Mutating a minibinder against a HicB family antitoxin

The site posed a problem of mixed chemistry: an exposed strand called for backbone hydrogen bonds, nonpolar patches needed cover from water, and acidic side chains lay in the surrounding loops and helix. It belonged to a type II toxin-antitoxin system HicB family antitoxin from Haemophilus parahaemolyticus, and the binder was a 93-residue minibinder. All structures and binding effects described here were computed by prediction, not measured in a laboratory.

Target sequence: MIFTVGVETPDNEDTAYGMIVPALCQLNYGCFSAADEVKDLLPMVTEAIEGNLEIMAEENFDITSIVDKGYAHYKNDPEYANFDSWLLVDIDITPYLKESHKIEISVPDYLLQRIDRRINAMGNVYQDRSRFFATAAHRELYAHSNKEM

Starting binder sequence: MVKIFDFELGDVSIQIELEDDKIFVRLYDDKGLLAIVRTDPKKQAELKFKLPKGSDFVIRFKSKRHIQIEVDGYDLDVKIDDDDDEPKVELIE

Backbone model:
């Protein structure tokens, strides 16, 4: 899975680089790190992301539901204006996955046809029906968080 | 050796974990985990972030054993001595 990482360059030699992972910060799993030198950026942020993924897996969070919106989205967000450089970090998420369960569900034919049209139109977002339902369920759970208290 | 220190600041809880000289800072609210900072800088570091509820969060690493945190109008200064497993903690206005 690709994670976009914001990097804040220090303004003096006594200050380290700061790093943020917006995809995790926008889920209640904020992810931050710091590194003394440029060569340390990748190993330090990799350890931070993997550590967060481990905790998320222990809390039964569905790691496959994480959405990275891309550096173009984050670099243009005023909330991240102080991050002057961006990294793309590829993390093997396999160790943090729960085994998927196969379930059978009944869906009205008219609704299923609409779903299939959406999958075909947005194949870069939805690879199949299983991905569509997982994404939709995640959005429903977070969109109505005040009802799930 | 792993050492864990817990602090409560209003509705926010902060846990600082030392693991093989690495520093892990965890921030919680009443709903659960909000953020984790994982780092081992030899230099100073400052991280600023806006929490999902709109509050600003600032964490400063003055050294591996001196951490300052600003959240929800609270200022926390934590100093951890090598010879004493108890942190020295001050609330700063």
């Amino acid at each position: 899975m690709i994670f976009t990482v914001g990097v804040e360059t220090p303004d003096n030699e006594d200050t380290a680089y700061g790093m943020i992972v917006p995809a995790l910060c926008q889920l209640n799993y904020g992810c931050f790190s710091a590194a003394d030198e440029v060569k340390d950026l990748l190993p330090m942020v990799t350890e931070a992301i993997e550590g967060n993924l481990e905790i998320m897996a222990e809390e039964n969070f569905d790691i496959t539901s994480i959405v990275d919106k891309g550096y173009a989205h984050y670099k243009n967000d005023p909330e991240y204006a102080n991050f002057d450089s961006w990294l793309l970090v590829d993390i093997d998420i396999t160790p943090y996955l729960k085994e998927s369960h196969k379930i059978e569900i009944s869906v009205p034919d008219y609704l299923l046809q609409r779903i299939d049209r959406r999958i075909n139109a947005m194949g870069n977002v939805y690879q199949d029906r299983s991905r569509f339902f997982a994404t939709a369920a995640h959005r429903e759970l977070y969109a109505h968080s005040n009802k799930e208290m | 050796m792993v050492k864990i220190f817990d602090f409560e600041l209003g509705d926010v809880s902060i846990q600082i974990e030392l693991e093989d000289d690495k520093i892990f800072v965890r921030l919680y609210d009443d709903k659960g985990l909000l953020a984790i900072v994982r780092t081992d800088p030899k230099k100073q570091a400052e991280l600023k972030f806006k929490l999902p509820k709109g509050s600003d969060f600032v964490i400063r690493f003055k050294s591996k054993r001196h951490i300052q945190i600003e959240v929800d109008g609270y200022d926390l200064d934590v100093k951890i001595d090598d010879d004493d497993d108890e942190p020295k903690v001050e609330l700063i206005e």

In the starting model, the binder's fourth strand paired with the target's strand at G30 and F32, and the following binder loop met the target's E13 to A16 and D36. Each mutant was made from the best design so far, the incumbent, and compared with it. Mutations always refer to the binder.

1. The first mutant was D40K/A45K. D40, in the fourth strand, had only grazed target D36 and M44, and A45, in the fifth, had hardly reached target A16 and A34. The predicted effect was strongly positive, and this mutant became the incumbent. In a shifted pose, K40 rested on target M44, while K45 lay along target A16, Y17, G18 and A34 and formed a salt bridge with E8. Lysine probably suited this acidic region because its hydrocarbon stem can cover surface while its tip meets a carboxylate, although neither mutation could be credited alone.

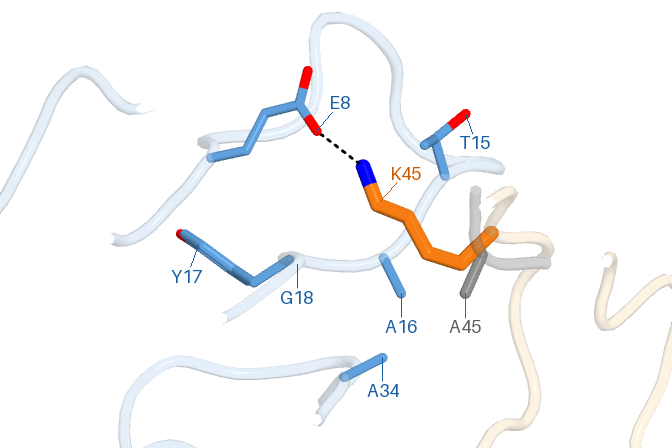
A45K beside target E8, A16, Y17, G18 and A34, with the old side chain gray, the new one orange and target residues blue. The close-ups each come from a single predicted structure, whose polar contacts are dashed; some don't hold up in repeat predictions, and the text doesn't count them.

2. In L34H/K42Y, both original residues had bonded through their backbones, L34 in the fourth strand to target G30 and K42 in the loop to target D36. The pair had a negative predicted effect. Those bonds survived and Y42 leaned on target D36, but binder L33 lost its contacts with target N52 and E59, and binder A35 left target G30. The start of the strand may have been unsettled, by either mutation.

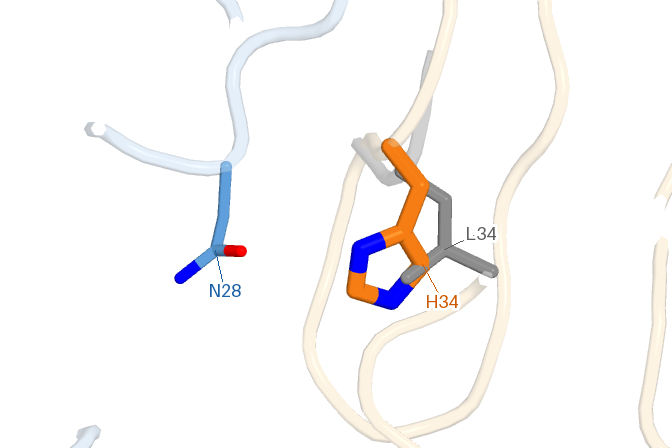
L34H near target N28, with the old binder laid onto the new pose.

3. L33R/R38K altered the fourth strand. L33 had lain against target Y29, N52 and I55. R38 had bonded to the target's F32 to A34 stretch, touched E47 and A48, and formed a salt bridge with E47. Here the predicted effect was strongly negative. R33 gained a salt bridge with target E59 but lost N52, while K38 lost the bridge to target E47 and the backbone bond to A34. A charge may have been poorly suited to leucine's largely nonpolar niche, but the lysine could also have contributed.

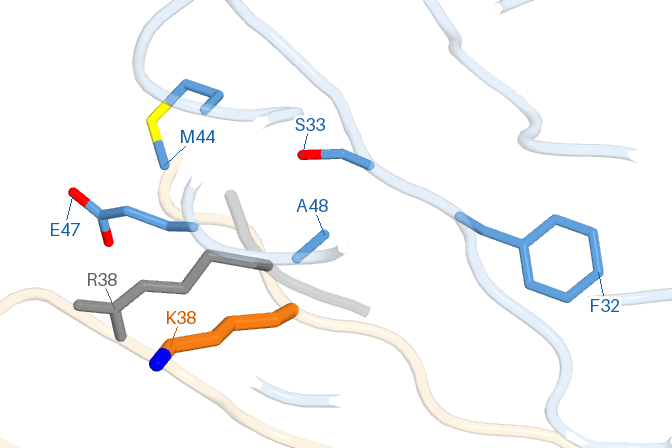
R38K among target F32, S33, M44, E47 and A48.

4. R38A, made alone, removed the arginine that bridged to target E47. Its predicted effect was positive, giving a new incumbent. A38 kept the backbone bonds and still touched target E47 and A48. Binder F24 now reached target E47, and binder K40 gained a backbone bond to target A34 and a salt bridge with target D40. The small side chain apparently let its neighbors settle closer. The lost arginine bridge was therefore unlikely to explain the previous mutant by itself.

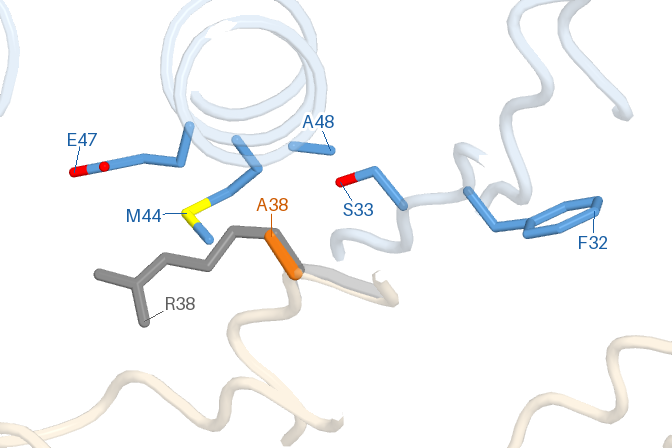
R38A with target F32, S33, M44, E47 and A48, the old binder laid onto the new pose.

5. R26K/I36L made conservative exchanges. R26, in the third strand, had brushed target I55, while I36, in the fourth, had paired with target G30 and F32 and rested against G51 and N52 in the helix. The predicted effect was neutral, so the incumbent stayed. K26 met target I55 and L36 added target A48, but binder A38 and K40 lost their backbone bonds to target A34. Gains and losses may have cancelled.

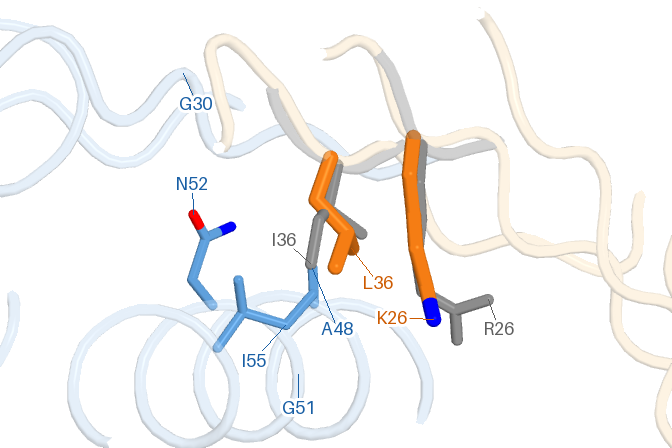
I36L and R26K with target G30, A48, G51, N52 and I55.

6. Q44I/Q68L replaced glutamines with nonpolar residues. Q44, in the loop, had made backbone bonds to target D14 and A16, whereas Q68, in the seventh strand, had no lasting contact with the target. The predicted effect proved negative. I44 kept the same bonds and L68 remained out of contact. Binder K40 lost its backbone bond to target A34, but the contacts offered little further explanation.

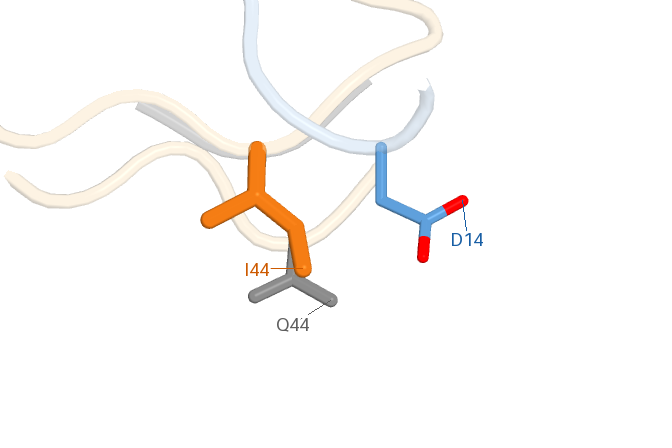
Q44I beside target D14, with the old binder laid onto the new pose.

7. D20Q/K42S changed loop residues. D20 had stood clear of the target, and K42 had offered its backbone to target D36. Prediction showed no appreciable effect. S42 retained that bond and added a side-chain hydrogen bond to the same aspartate, while Q20 made no contact. An exposed hydrogen bond competes with water, which may be why it brought so little.

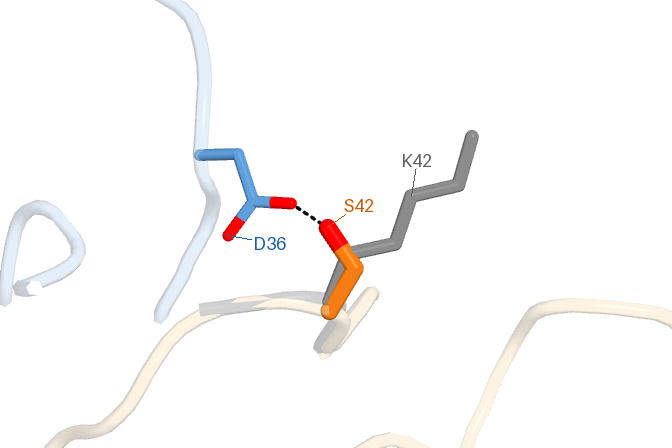
K42S beside target D36.

8. E19G/I36Y combined a mutation at E19, a second-strand residue without steady target contact, with a larger replacement for I36, which had faced target G51 and N52. The predicted effect was again neutral. Y36 preserved the strand pairing and spread onto target A48 and I55, while binder T39 lost its hydrogen bond to target A34. There seemed to be room for a ring here, but no clear reward for it.

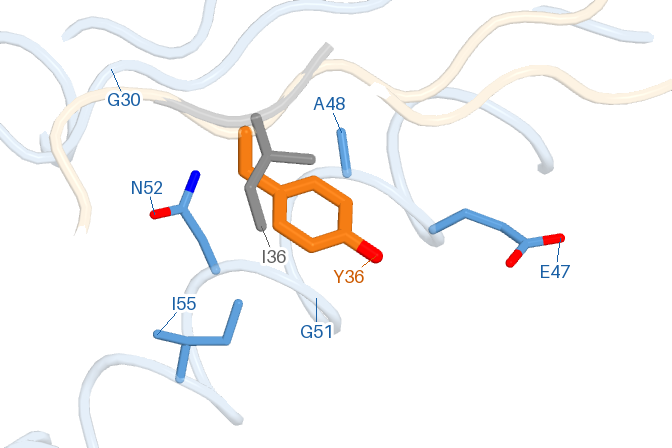
Target G30, E47, A48, G51, N52 and I55 around I36Y.

9. V37S/K45T introduced small hydroxyl-bearing residues. V37, in the fourth strand, had covered target F32, and K45 had stretched over target A16 to G18 and A34 while bridging to E8. Together they had a negative predicted effect. S37 scarcely reached target F32, and T45 kept only target A16. Binder A38 and T39 also lost hydrogen bonds to target A34. Lost nonpolar cover and the lost salt bridge were both plausible causes.

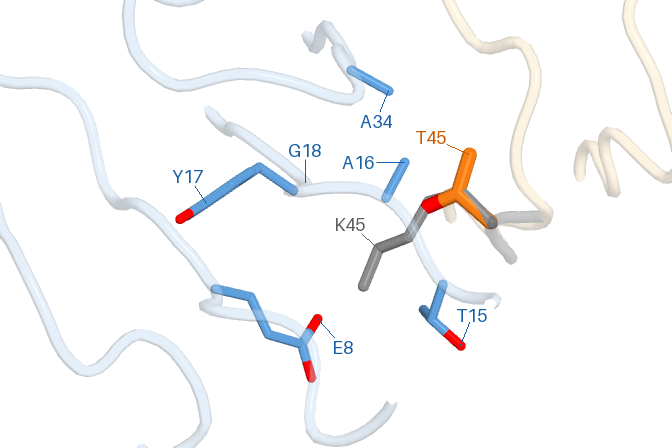
K45T with target E8, T15, A16, Y17, G18 and A34.

10. Y28W/F49D replaced aromatic residues. Y28, in the third strand, had skimmed target I55, and F49, in the fifth, had rested on target F32. For this mutant the predicted effect was negative. W28 made fuller contact with target I55, and D49 still touched target F32 but lay close to the like charge of target E79. Repulsion and a carboxylate against a nonpolar ring were the likely costs, though the tryptophan was not tested separately.

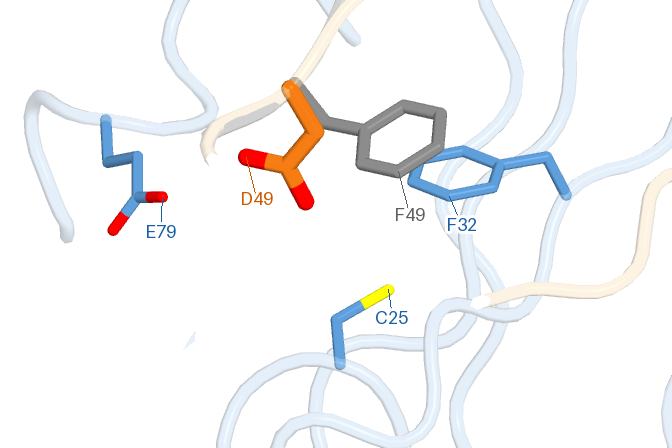
F49D near target C25, F32 and E79, with the old binder laid onto the new pose.

11. I36L was then tested alone, replacing the isoleucine against target G51 and N52. The predicted effect was negligible. As in mutant 5, L36 reached target A48 while binder A38 and K40 lost their backbone bonds to target A34. That exchange could now be traced to the leucine.

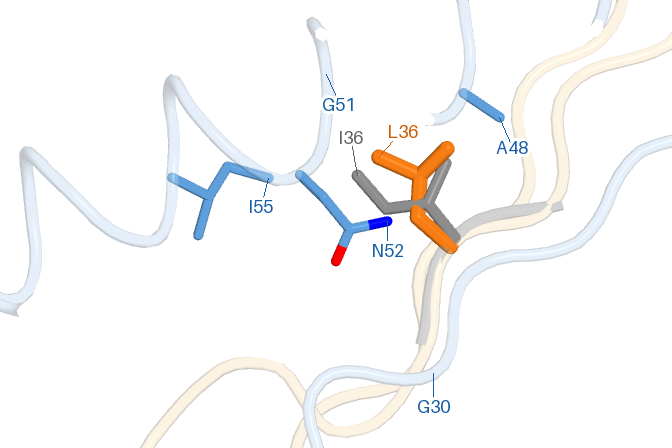
I36L with target G30, A48, G51, N52 and I55.

12. P41V/L47I changed residues at the margin of contact. P41, in the loop, had just reached target D36, and L47, in the fifth strand, had only lightly met target G18, F32 and S33. A positive predicted effect made this mutant the incumbent. V41 nestled against target A16, A34 and A35, and I47 settled on target F32. Binder K40 gained a backbone bond to target D36, although binder T39 lost its bond to target A34. Branched nonpolar side chains probably fitted these patches better, and removing proline may have freed the loop, but the contributions were not separated.

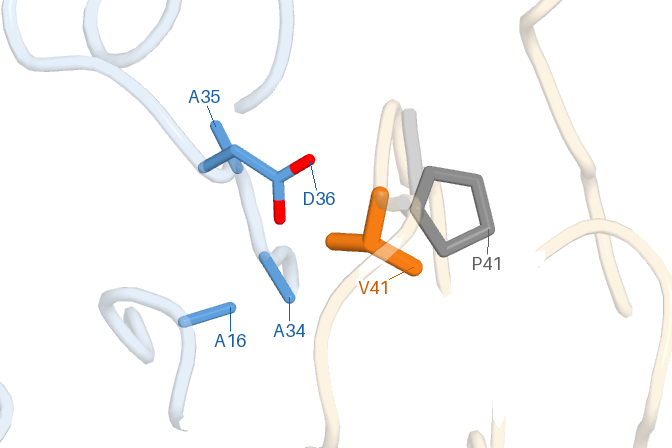
P41V among target A16, A34, A35 and D36.

13. S13A/Q44I paired a mutation at S13, a second-strand residue out of contact, with one at Q44, whose backbone had bonded to target D14 and A16. The predicted effect was neutral. I44 kept those bonds, and A13 touched nothing on the target. The setback in mutant 6 may thus have come from Q68L or from the earlier background.

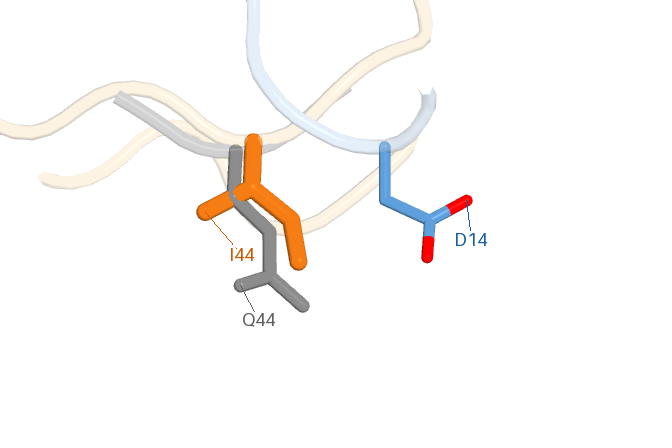
Q44I next to target D14.

14. L34S/Q44I changed residues that had engaged the target through backbone alone, L34 with target G30 and Q44 with target D14 and A16. No meaningful predicted effect emerged. All these bonds persisted, suggesting that neither original side chain was essential. Mutant 2 was consequently hard to explain by the mere loss of leucine.

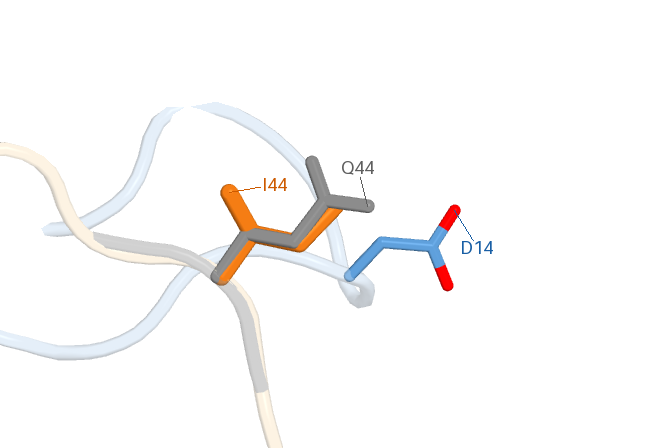
The Q44I mutation and target D14.

15. I36L returned in the incumbent carrying V41 and I47, where I36 still faced target G51 and N52. Its predicted effect was neutral. L36 again added target A48, this time without costing backbone bonds. The extra contact therefore seemed to be worth little in itself.

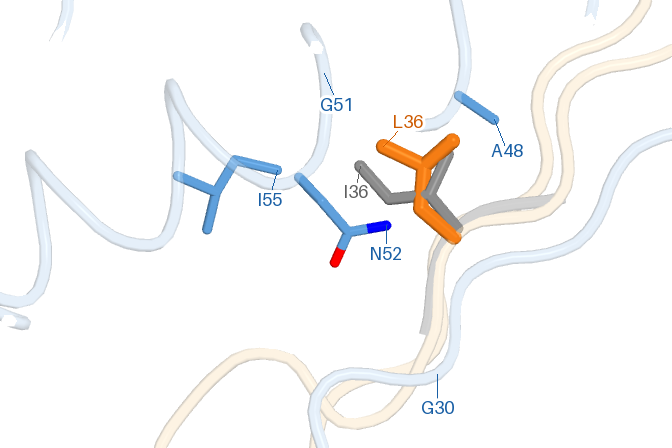
I36L beside target G30, A48, G51, N52 and I55.

16. I36L/Q44I combined mutations at the residue facing target G51 and N52 and the loop residue bonded to target D14 and A16. The predicted effect remained neutral, and the incumbent stood. L36 reached target A48, and both positions kept their backbone bonds, which probably mattered more than the choice among these side chains.

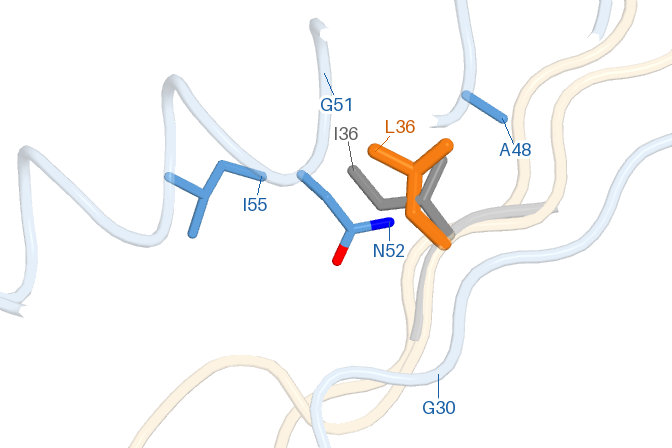
I36L amid target G30, A48, G51, N52 and I55.

The best design was mutant 12, carrying R38A/D40K/P41V/A45K/L47I. Its predicted effect relative to the start was strongly positive, and its interface was modelled with confidence.

Final binder sequence: MVKIFDFELGDVSIQIELEDDKIFVRLYDDKGLLAIVATKVKKQKEIKFKLPKGSDFVIRFKSKRHIQIEVDGYDLDVKIDDDDDEPKVELIE

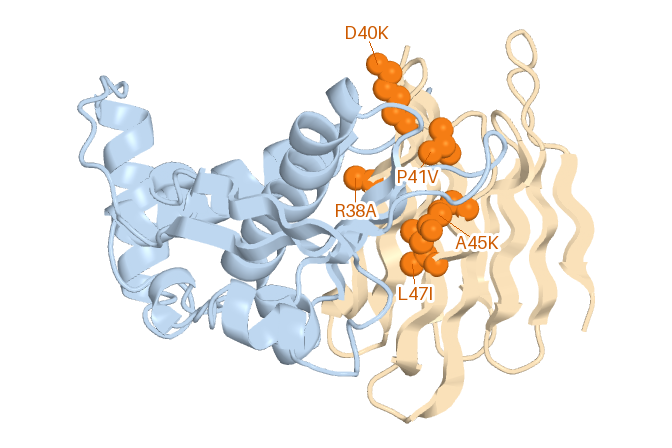
The whole final complex, with the target pale blue, the binder pale orange and side chains that differ from the start as orange spheres.

The predictions favored a binder whose backbone, at positions 34, 36, 38 and 40, paired with the target from G30 to D36, and whose loop at 42 to 44 bonded to target D14, A16 and D36. Side chains at 34, 36, 42 and 44 allowed some latitude. Alanine was preferred to arginine at 38, the only gain isolated to a single mutation.

Evidence from paired mutations favored nonpolar residues at binder 37, 47 and 49 over target F32, valine at 41 against the target's alanines, leucine at 33 near target Y29 and I55, and lysines at 40 and 45 within reach of target D40 and E8. On the same joint evidence, the predictions disfavored arginine at 33 with lysine at 38, histidine at 34 with tyrosine at 42, small polar residues at 37 and 45, and an acid at 49 near target E79.